The starting design is a nanobody that uses all three of its CDR loops to meet a rhodanese domain-containing protein from leotiomyceta fungi. Its structures and the binding effects described here, however plausible, are computed predictions rather than measurements.

Target: MAIANSASSPAPWHAAYPAPRNSQPEAIRREDVLEIMKLGQNKAGKDYVLVDLRRNDHEGGTIHGSINLPAQNLYPTIPTLYAIFKAAGLSKIIWYCSSSKGRGTRAASWFADYIEDQKDEQMQSLVLVEGIKG

Starting binder: QVQLQESGGGLVQAGGSLRLSCTTSGFTANPNLVSWFRQAPGEEREFVGAIRFSSGRTDYADSVKGRFTISRDNAKNTFYLQMNSLKTEDTAVYYCARRSVLSPGGEYGVWGQGTQVTVSS

Structure prediction before any mutation:
């Protein structure tokens, strides 16, 4: 006789979507992101974008210049996001959330799978190690 | 930091086989794309083939198609280049490479030190 049962536990936010094929996406450290941002300050147009996957948990602020696309509905939008990012000339798509929730890893993996399906050798999908929290 | 190291080179007669290894170490070493290149004396470095982590899809230069095979050992962070039906023209230093997160898109910024393959007639 179980005290708790599966009926009281909500499904994971990603339950409606397939698991990514690559479960360990390429990662980028906070210091590397800062270096990329410094290198891009004097160029026309940036070649990277930071994507904030948080929905209700971003009260600790955001990284300046990031785009907020909550992870919960991300999967079906990936083909459109890819087309937009490609048209914009972006080569580094950097995904982040809070430090330990797994959203960054899953999003980066989904997007990396799509990049590979397009045979795109220019674009990288990267998860920010430890998210926005230190 | 990510580091790459090749091994398995040596001397082999034409028609023979060798298997090269590329082992990754350091900071989380799961690149989305690992490529093999080679360089003969006095020549430019040339693409040999690549493997994509996610799908396992491989691509090869025309000069090696049907003779070389790239594979991966998920458990060991190791990538292999199996070379069969070797020709004297395959003599070169072989390198594995991946992209650096600091490099512009499409550029390889992380290279191994190379392993010599010599094919004798």
């Amino acid at each position: 006789m179980a005290i708790a049962n599966s009926a009281s536990s909500p499904a994971p936010w990603h339950a409606a979507y397939p698991a990514p094929r690559n479960s360990q996406p390429e990662a980028i450290r906070r210091e590397d992101v800062l270096e990329i941002m410094k290198l891009g300050q004097n160029k026309a147009g940036k070649d990277y974008v930071l994507v904030d996957l948080r929905r209700n948990d971003h009260e600790g602020g955001t990284i300046h210049g990031s785009i907020n696309l909550p992870a919960q509905n991300l999967y079906p939008t990936i083909p459109t996001l890819y087309a937009i990012f490609k048209a914009a000339g972006l080569s580094k798509i950097i995904w982040y959330c809070s430090s330990s929730k797994g959203r960054g890893t899953r999003a980066a993996s989904w997007f990396a799978d799509y990049i590979e399906d397009q045979k795109d050798e220019q674009m990288q999908s990267l998860v920010l190690v430890e998210g926005i929290k230190g | 930091q990510v580091q790459l190291q090749e091994s398995g080179g040596g001397l082999v007669q034409a028609g023979g086989s060798l298997r090269l290894s590329c082992t990754t170490s350091g900071f989380t070493a799961n690149p989305n794309l690992v490529s093999w290149f080679r360089q003969a004396p006095g020549e430019e470095r040339e693409f040999v083939g690549a493997i994509r982590f996610s799908s396992g899809r491989t691509d090869y230069a025309d000069s090696v198609k049907g003779r070389f095979t790239i594979s991966r050992d998920n458990a060991k962070n190791t990538f292999y280049l199996q070379m069969n039906s070797l020709k004297t023209e395959d003599t070169a230093v072989y390198y594995c490479a991946r992209r650096s997160v600091l490099s512009p898109g499409g550029e390889y910024g992380v290279w191994g030190q190379g392993t010599q393959v010599t094919v004798s007639s």

Numbering is sequential along each chain, not by an antibody scheme. CDR1 lies along the target's Gln24 to Arg29, while CDR2 gathers around its Glu116, Lys119 and Glu121. In CDR3, Arg98 forms a salt bridge with target Glu26, and Val101 and Leu102 rest near target Asp32. Each variant is compared with the parent, the best design so far.

## Variant 1: position 29

Binder Ala29, in CDR1, has no steady contact with the target. Can mutating alanine 29 to glycine be regarded as beneficial for engagement?

Result: Yes, it is predicted to be beneficial, and the variant becomes the parent. Gly29 only grazes target Gln24, Pro25 and Glu26, but binder Thr28 gains a backbone hydrogen bond with target Ala27, and binder Asn30 gains a bond to target Asn22. Glycine's flexibility may let the loop resettle, although binder Phe27 loses contacts.

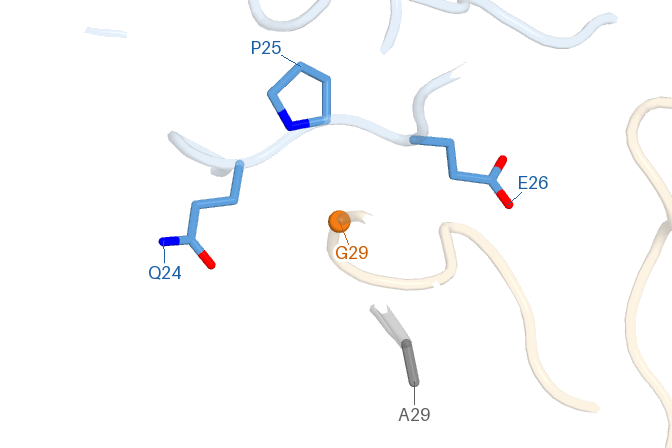
Alanine 29 to glycine, with the old binder laid onto the new pose: old residue gray, new orange, and target Gln24, Pro25 and Glu26 blue. Throughout, dashed lines are the polar contacts of just the one model drawn; the description keeps to bonds found in a majority of the models.

## Variant 2: position 106

Binder Gly106, in CDR3, brushes target Glu121 and Gln122. Would glycine 106 to asparagine compromise the binder's hold?

Result: Yes, the predicted hold loosens, so the parent stays. Asn106 leans on target Gln122 and CDR1 gains some contacts, but binder Asn30 and Ser54 lose hydrogen bonds. The added side chain may shift the pose.

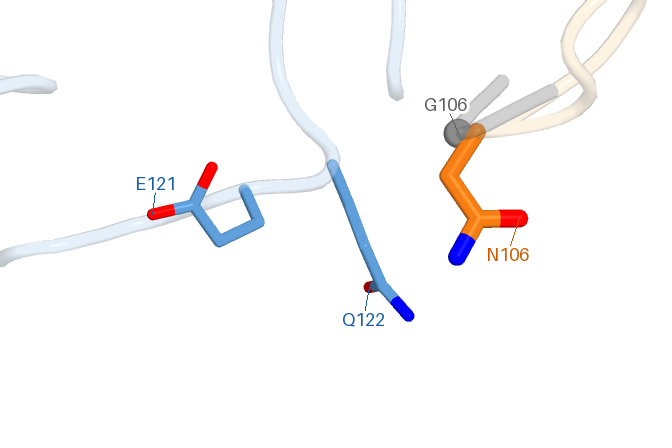
Glycine 106 to asparagine, with target Glu121 and Gln122.

## Variant 3: position 30

Binder Asn30 hydrogen-bonds to target Asn22 and pairs backbones with target Gln24. How would binding shift with asparagine 30 to tyrosine?

Result: It is expected to weaken, and the mutation is dropped. Tyr30 lies against Gln24 and hydrogen-bonds to it, but both original bonds disappear. The ring is probably too bulky for that close backbone approach.

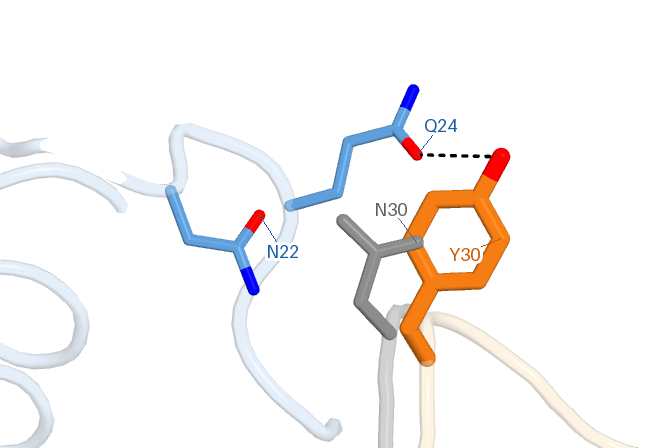
Asparagine 30 to tyrosine, with target Asn22 and Gln24.

## Variant 4: position 106

The parent's Gly106 still skims target Glu121 and Gln122. Can glycine 106 to histidine be considered beneficial?

Result: No, it is predicted to be detrimental, and glycine stays. His106 touches Gln122 and hydrogen-bonds to it, with nothing lost elsewhere, so the contacts do not explain the decline.

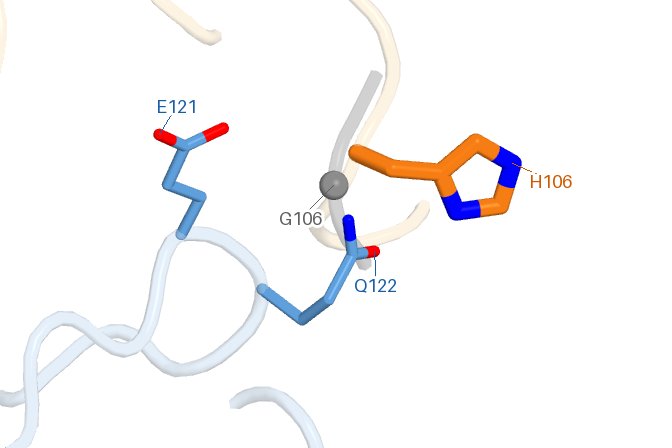
Glycine 106 to histidine, with target Glu121 and Gln122.

## Variant 5: position 52

Binder Arg52, in CDR2, rests against target Glu116 and forms a salt bridge with target Glu121. Would arginine 52 to phenylalanine compromise the hold?

Result: Unlikely; the modelled hold tightens, and this becomes the parent. Phe52 spreads across target Glu116, Lys119, Asp120 and Glu121, and binder Leu33 now reaches Glu121. Charged side chains also have nonpolar stems, and covering them with a ring may be worth more than the salt bridge.

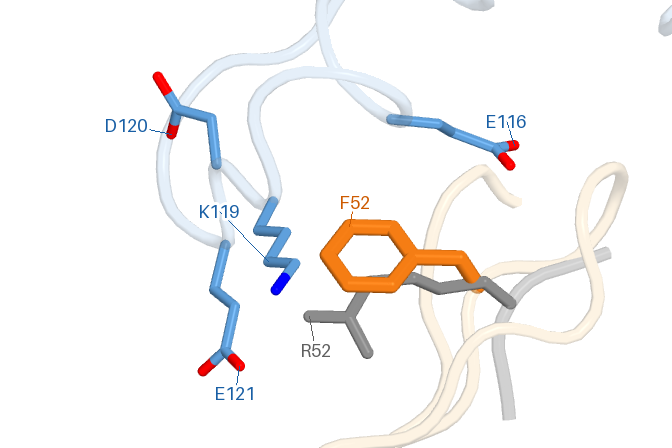
Arginine 52 to phenylalanine, with target Glu116, Lys119, Asp120 and Glu121.

## Variant 6: position 54

Binder Ser54 hydrogen-bonds through its backbone to target Glu116. How would binding shift with serine 54 to lysine?

Result: It is predicted to weaken greatly, so serine remains. Lys54 reaches target Arg21 and Asn22, bonding to the Arg21 backbone, and gives up Glu116. That loss, along with a positive charge placed near an arginine, plausibly accounts for the damage.

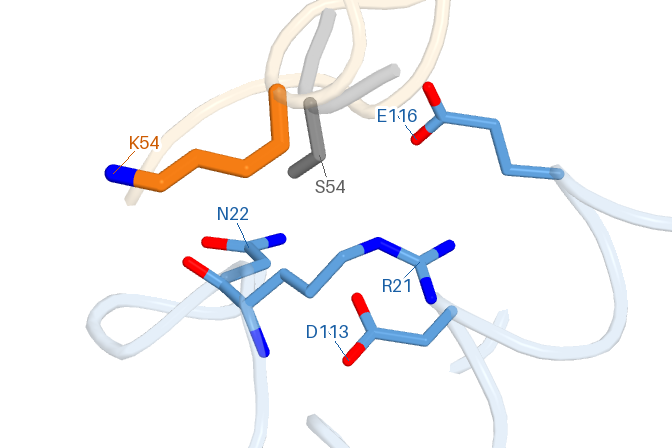
Serine 54 to lysine, with target Arg21, Asn22, Asp113 and Glu116.

## Variant 7: position 52

Binder Phe52 covers target Glu116 and Lys119 through Glu121. Can phenylalanine 52 to asparagine be regarded as beneficial?

Result: No, the computed effect is detrimental, and the parent stands. Asn52 touches only Glu116. Binder Arg57 gains a salt bridge to that glutamate, but binder Thr28, Asn30 and Ser54 lose hydrogen bonds. The site seems to prefer broad coverage to polarity.

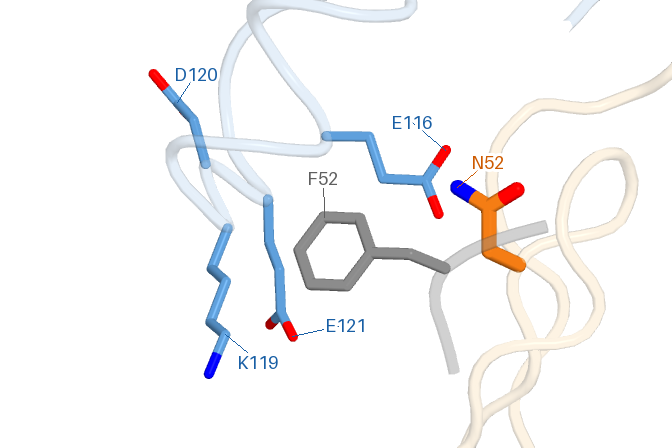
Phenylalanine 52 to asparagine, with target Glu116, Lys119, Asp120 and Glu121.

## Variant 8: position 27

In the parent, CDR1's Phe27 has no lasting target contact. Would phenylalanine 27 to threonine compromise the hold?

Result: Unlikely; the predicted hold stays about the same, and the parent is kept. Thr27 is no more engaged than the ring it replaces, which probably explains the indifference despite some rearranged CDR2 contacts.

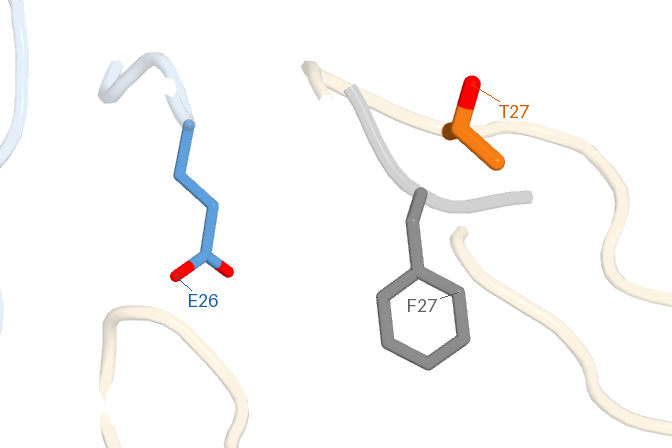
Phenylalanine 27 to threonine, with target Glu26.

## Variant 9: position 33

Binder Leu33, in CDR1, sits against target Glu121. How would binding shift with leucine 33 to alanine?

Result: It is expected to weaken, so leucine stays. Ala33 falls short of the target, and binder Phe52 loses target Asp120, though binder Arg99 settles against Glu121. Leucine may both fill space and support the ring.

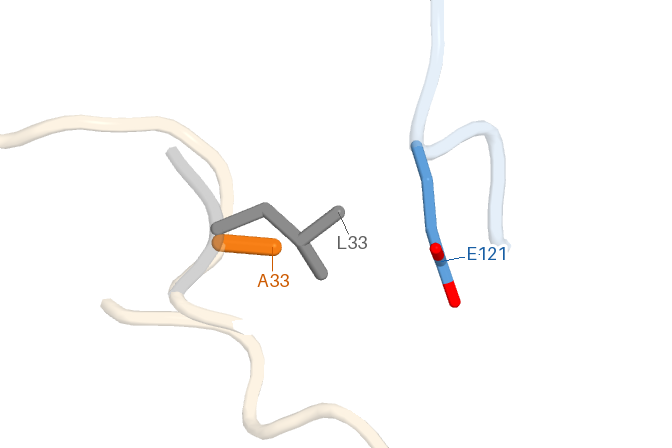
Leucine 33 to alanine, with target Glu121.

## Variant 10: position 103

Binder Ser103, in CDR3, makes a backbone hydrogen bond to target Lys92. Can serine 103 to threonine be counted as beneficial?

Result: No, it is predicted to be inconsequential and is not kept. Thr103 makes the same bond, which presumably depends little on an extra side-chain methyl group.

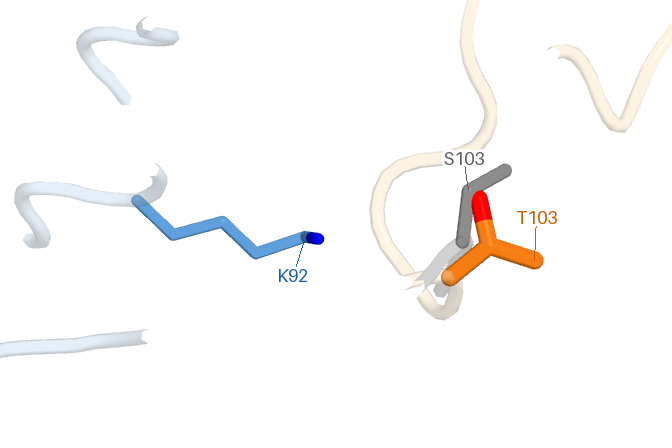
Serine 103 to threonine, with target Lys92.

## Variant 11: position 106

With Phe52 now in the parent, binder Gly106 lightly touches only target Gln122. Would glycine 106 to histidine compromise the hold in this setting?

Result: Unlikely; the modelled hold is about the same, and the parent stays. His106 finds no steady partner, while binder Asp59 comes against target Glu121. The contrast with variant 4 suggests that a mutation's cost depends on the rest of the binder.

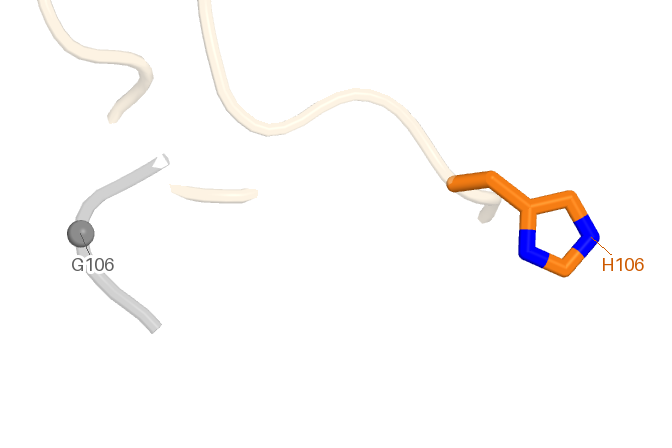
Glycine 106 to histidine, with the old binder laid onto the new pose and no target residue near enough to draw.

## Variant 12: position 57

Binder Arg57, in CDR2, lies against target Lys119, which is also positively charged. How would binding shift with arginine 57 to serine?

Result: It is predicted to strengthen, and the mutation is carried forward. Ser57 hydrogen-bonds to Lys119, probably replacing repulsion with a modest attraction.

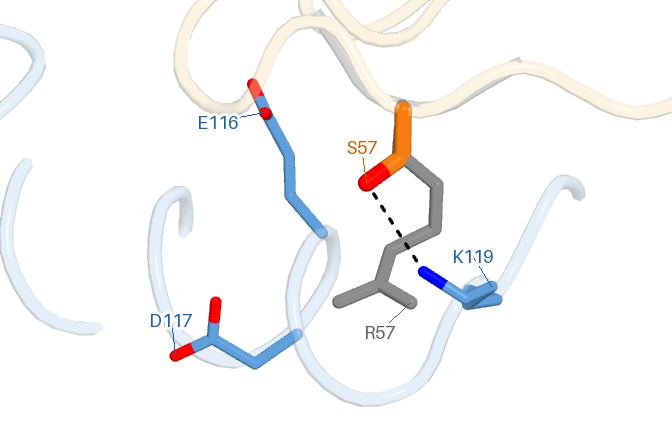
Arginine 57 to serine, with target Glu116, Asp117 and Lys119.

## Variant 13: position 102

Binder Leu102, in CDR3, contacts Asp32 and Ile36 on a target helix. Can leucine 102 to tyrosine be regarded as beneficial?

Result: No, the computed effect is inconsequential, and leucine remains. Tyr102 keeps Asp32 but loses Ile36, suggesting that this position tolerates some change in shape.

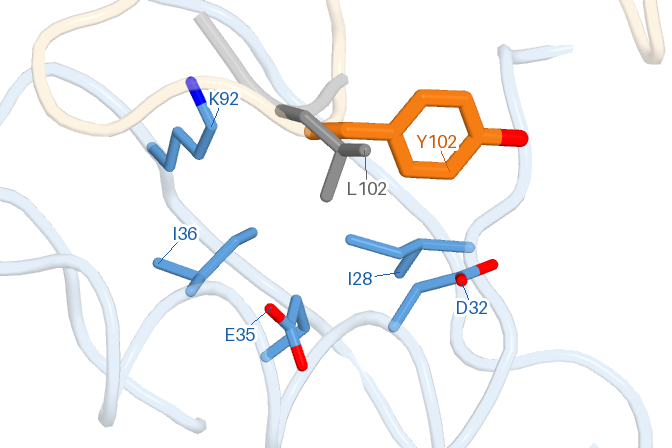
Leucine 102 to tyrosine, with target Ile28, Asp32, Glu35, Ile36 and Lys92.

## Variant 14: position 106

Binder Gly106 now makes only glancing contact with target Ser91 and Gln122. Would glycine 106 to proline compromise the hold?

Result: Unlikely; the hold is predicted to tighten, making this the parent. Pro106 rests on Ser91. The backbones of binder Ser100 and Gly105 gain hydrogen bonds to target Lys92, and that of binder Pro104 to Ser91. Proline may stiffen CDR3 in a suitable shape, outweighing the loss of Ser57's bond to target Lys119 and Val101's contact with target Ile28.

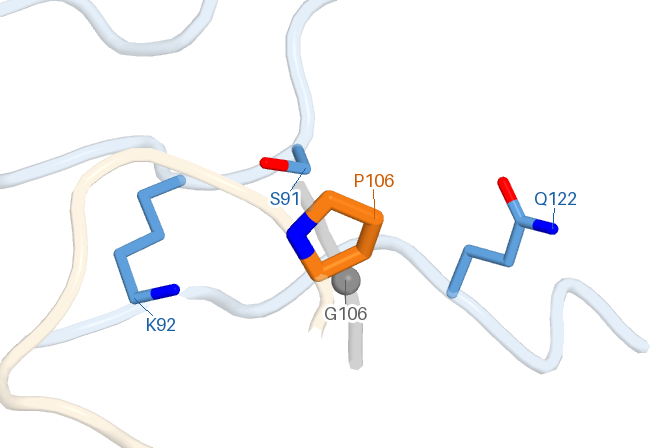
Glycine 106 to proline, with target Ser91, Lys92 and Gln122.

## Variant 15: position 106

Binder Pro106 sits against target Ser91. How would binding shift with proline 106 to asparagine?

Result: It is expected to weaken, so proline stays. Asn106 turns to target Gln122, and the backbone bonds from binder Pro104 and Gly105 vanish. This supports the idea that proline shapes the loop.

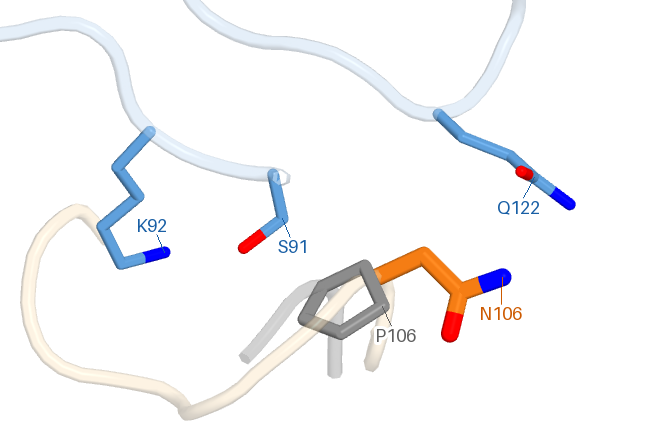
Proline 106 to asparagine, with target Ser91, Lys92 and Gln122.

## What the target wants

The best design is variant 14, which combines alanine 29 to glycine, arginine 52 to phenylalanine, arginine 57 to serine and glycine 106 to proline. It is predicted to bind far better than the start, with a confidently modelled interface.

Final binder: QVQLQESGGGLVQAGGSLRLSCTTSGFTGNPNLVSWFRQAPGEEREFVGAIFFSSGSTDYADSVKGRFTISRDNAKNTFYLQMNSLKTEDTAVYYCARRSVLSPGPEYGVWGQGTQVTVSS

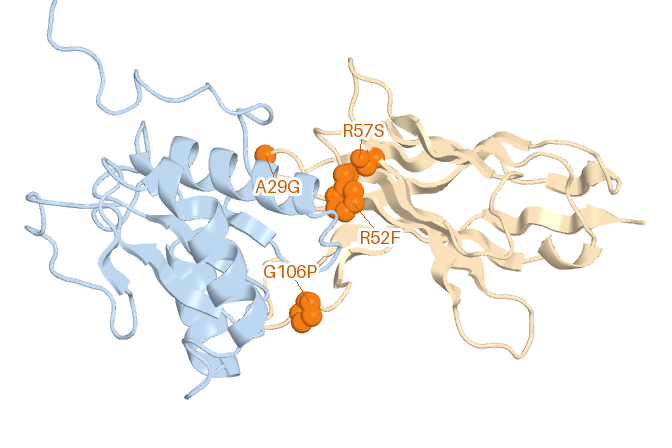
The whole final complex, target pale blue and binder pale orange, with side chains that differ from the start as orange spheres.

In CDR1, the predictions favor a close backbone approach to the target's Asn22 to Ala27 stretch, with glycine at 29 and asparagine at 30. Over the target's charged Glu116 to Glu121 patch, they favor broad nonpolar side chains, Phe52 and Leu33, accompanied by small, neutral serines at 54 and 57. In CDR3, they favor proline at 106, with the loop backbone bonded to target Ser91 and Lys92. Bonds from binder Ser55, Arg98 and Arg99 appear in both the starting and final designs, though no variant tests them.

The predictions argue most strongly against lysine at binder position 54. They also disfavor tyrosine at 30, alanine at 33, arginine or asparagine at 52, asparagine at 106, and a positive charge at 57 facing target Lys119. Histidine at 106 is at best neutral, and the mutations tried at 27, 102 and 103 make little difference.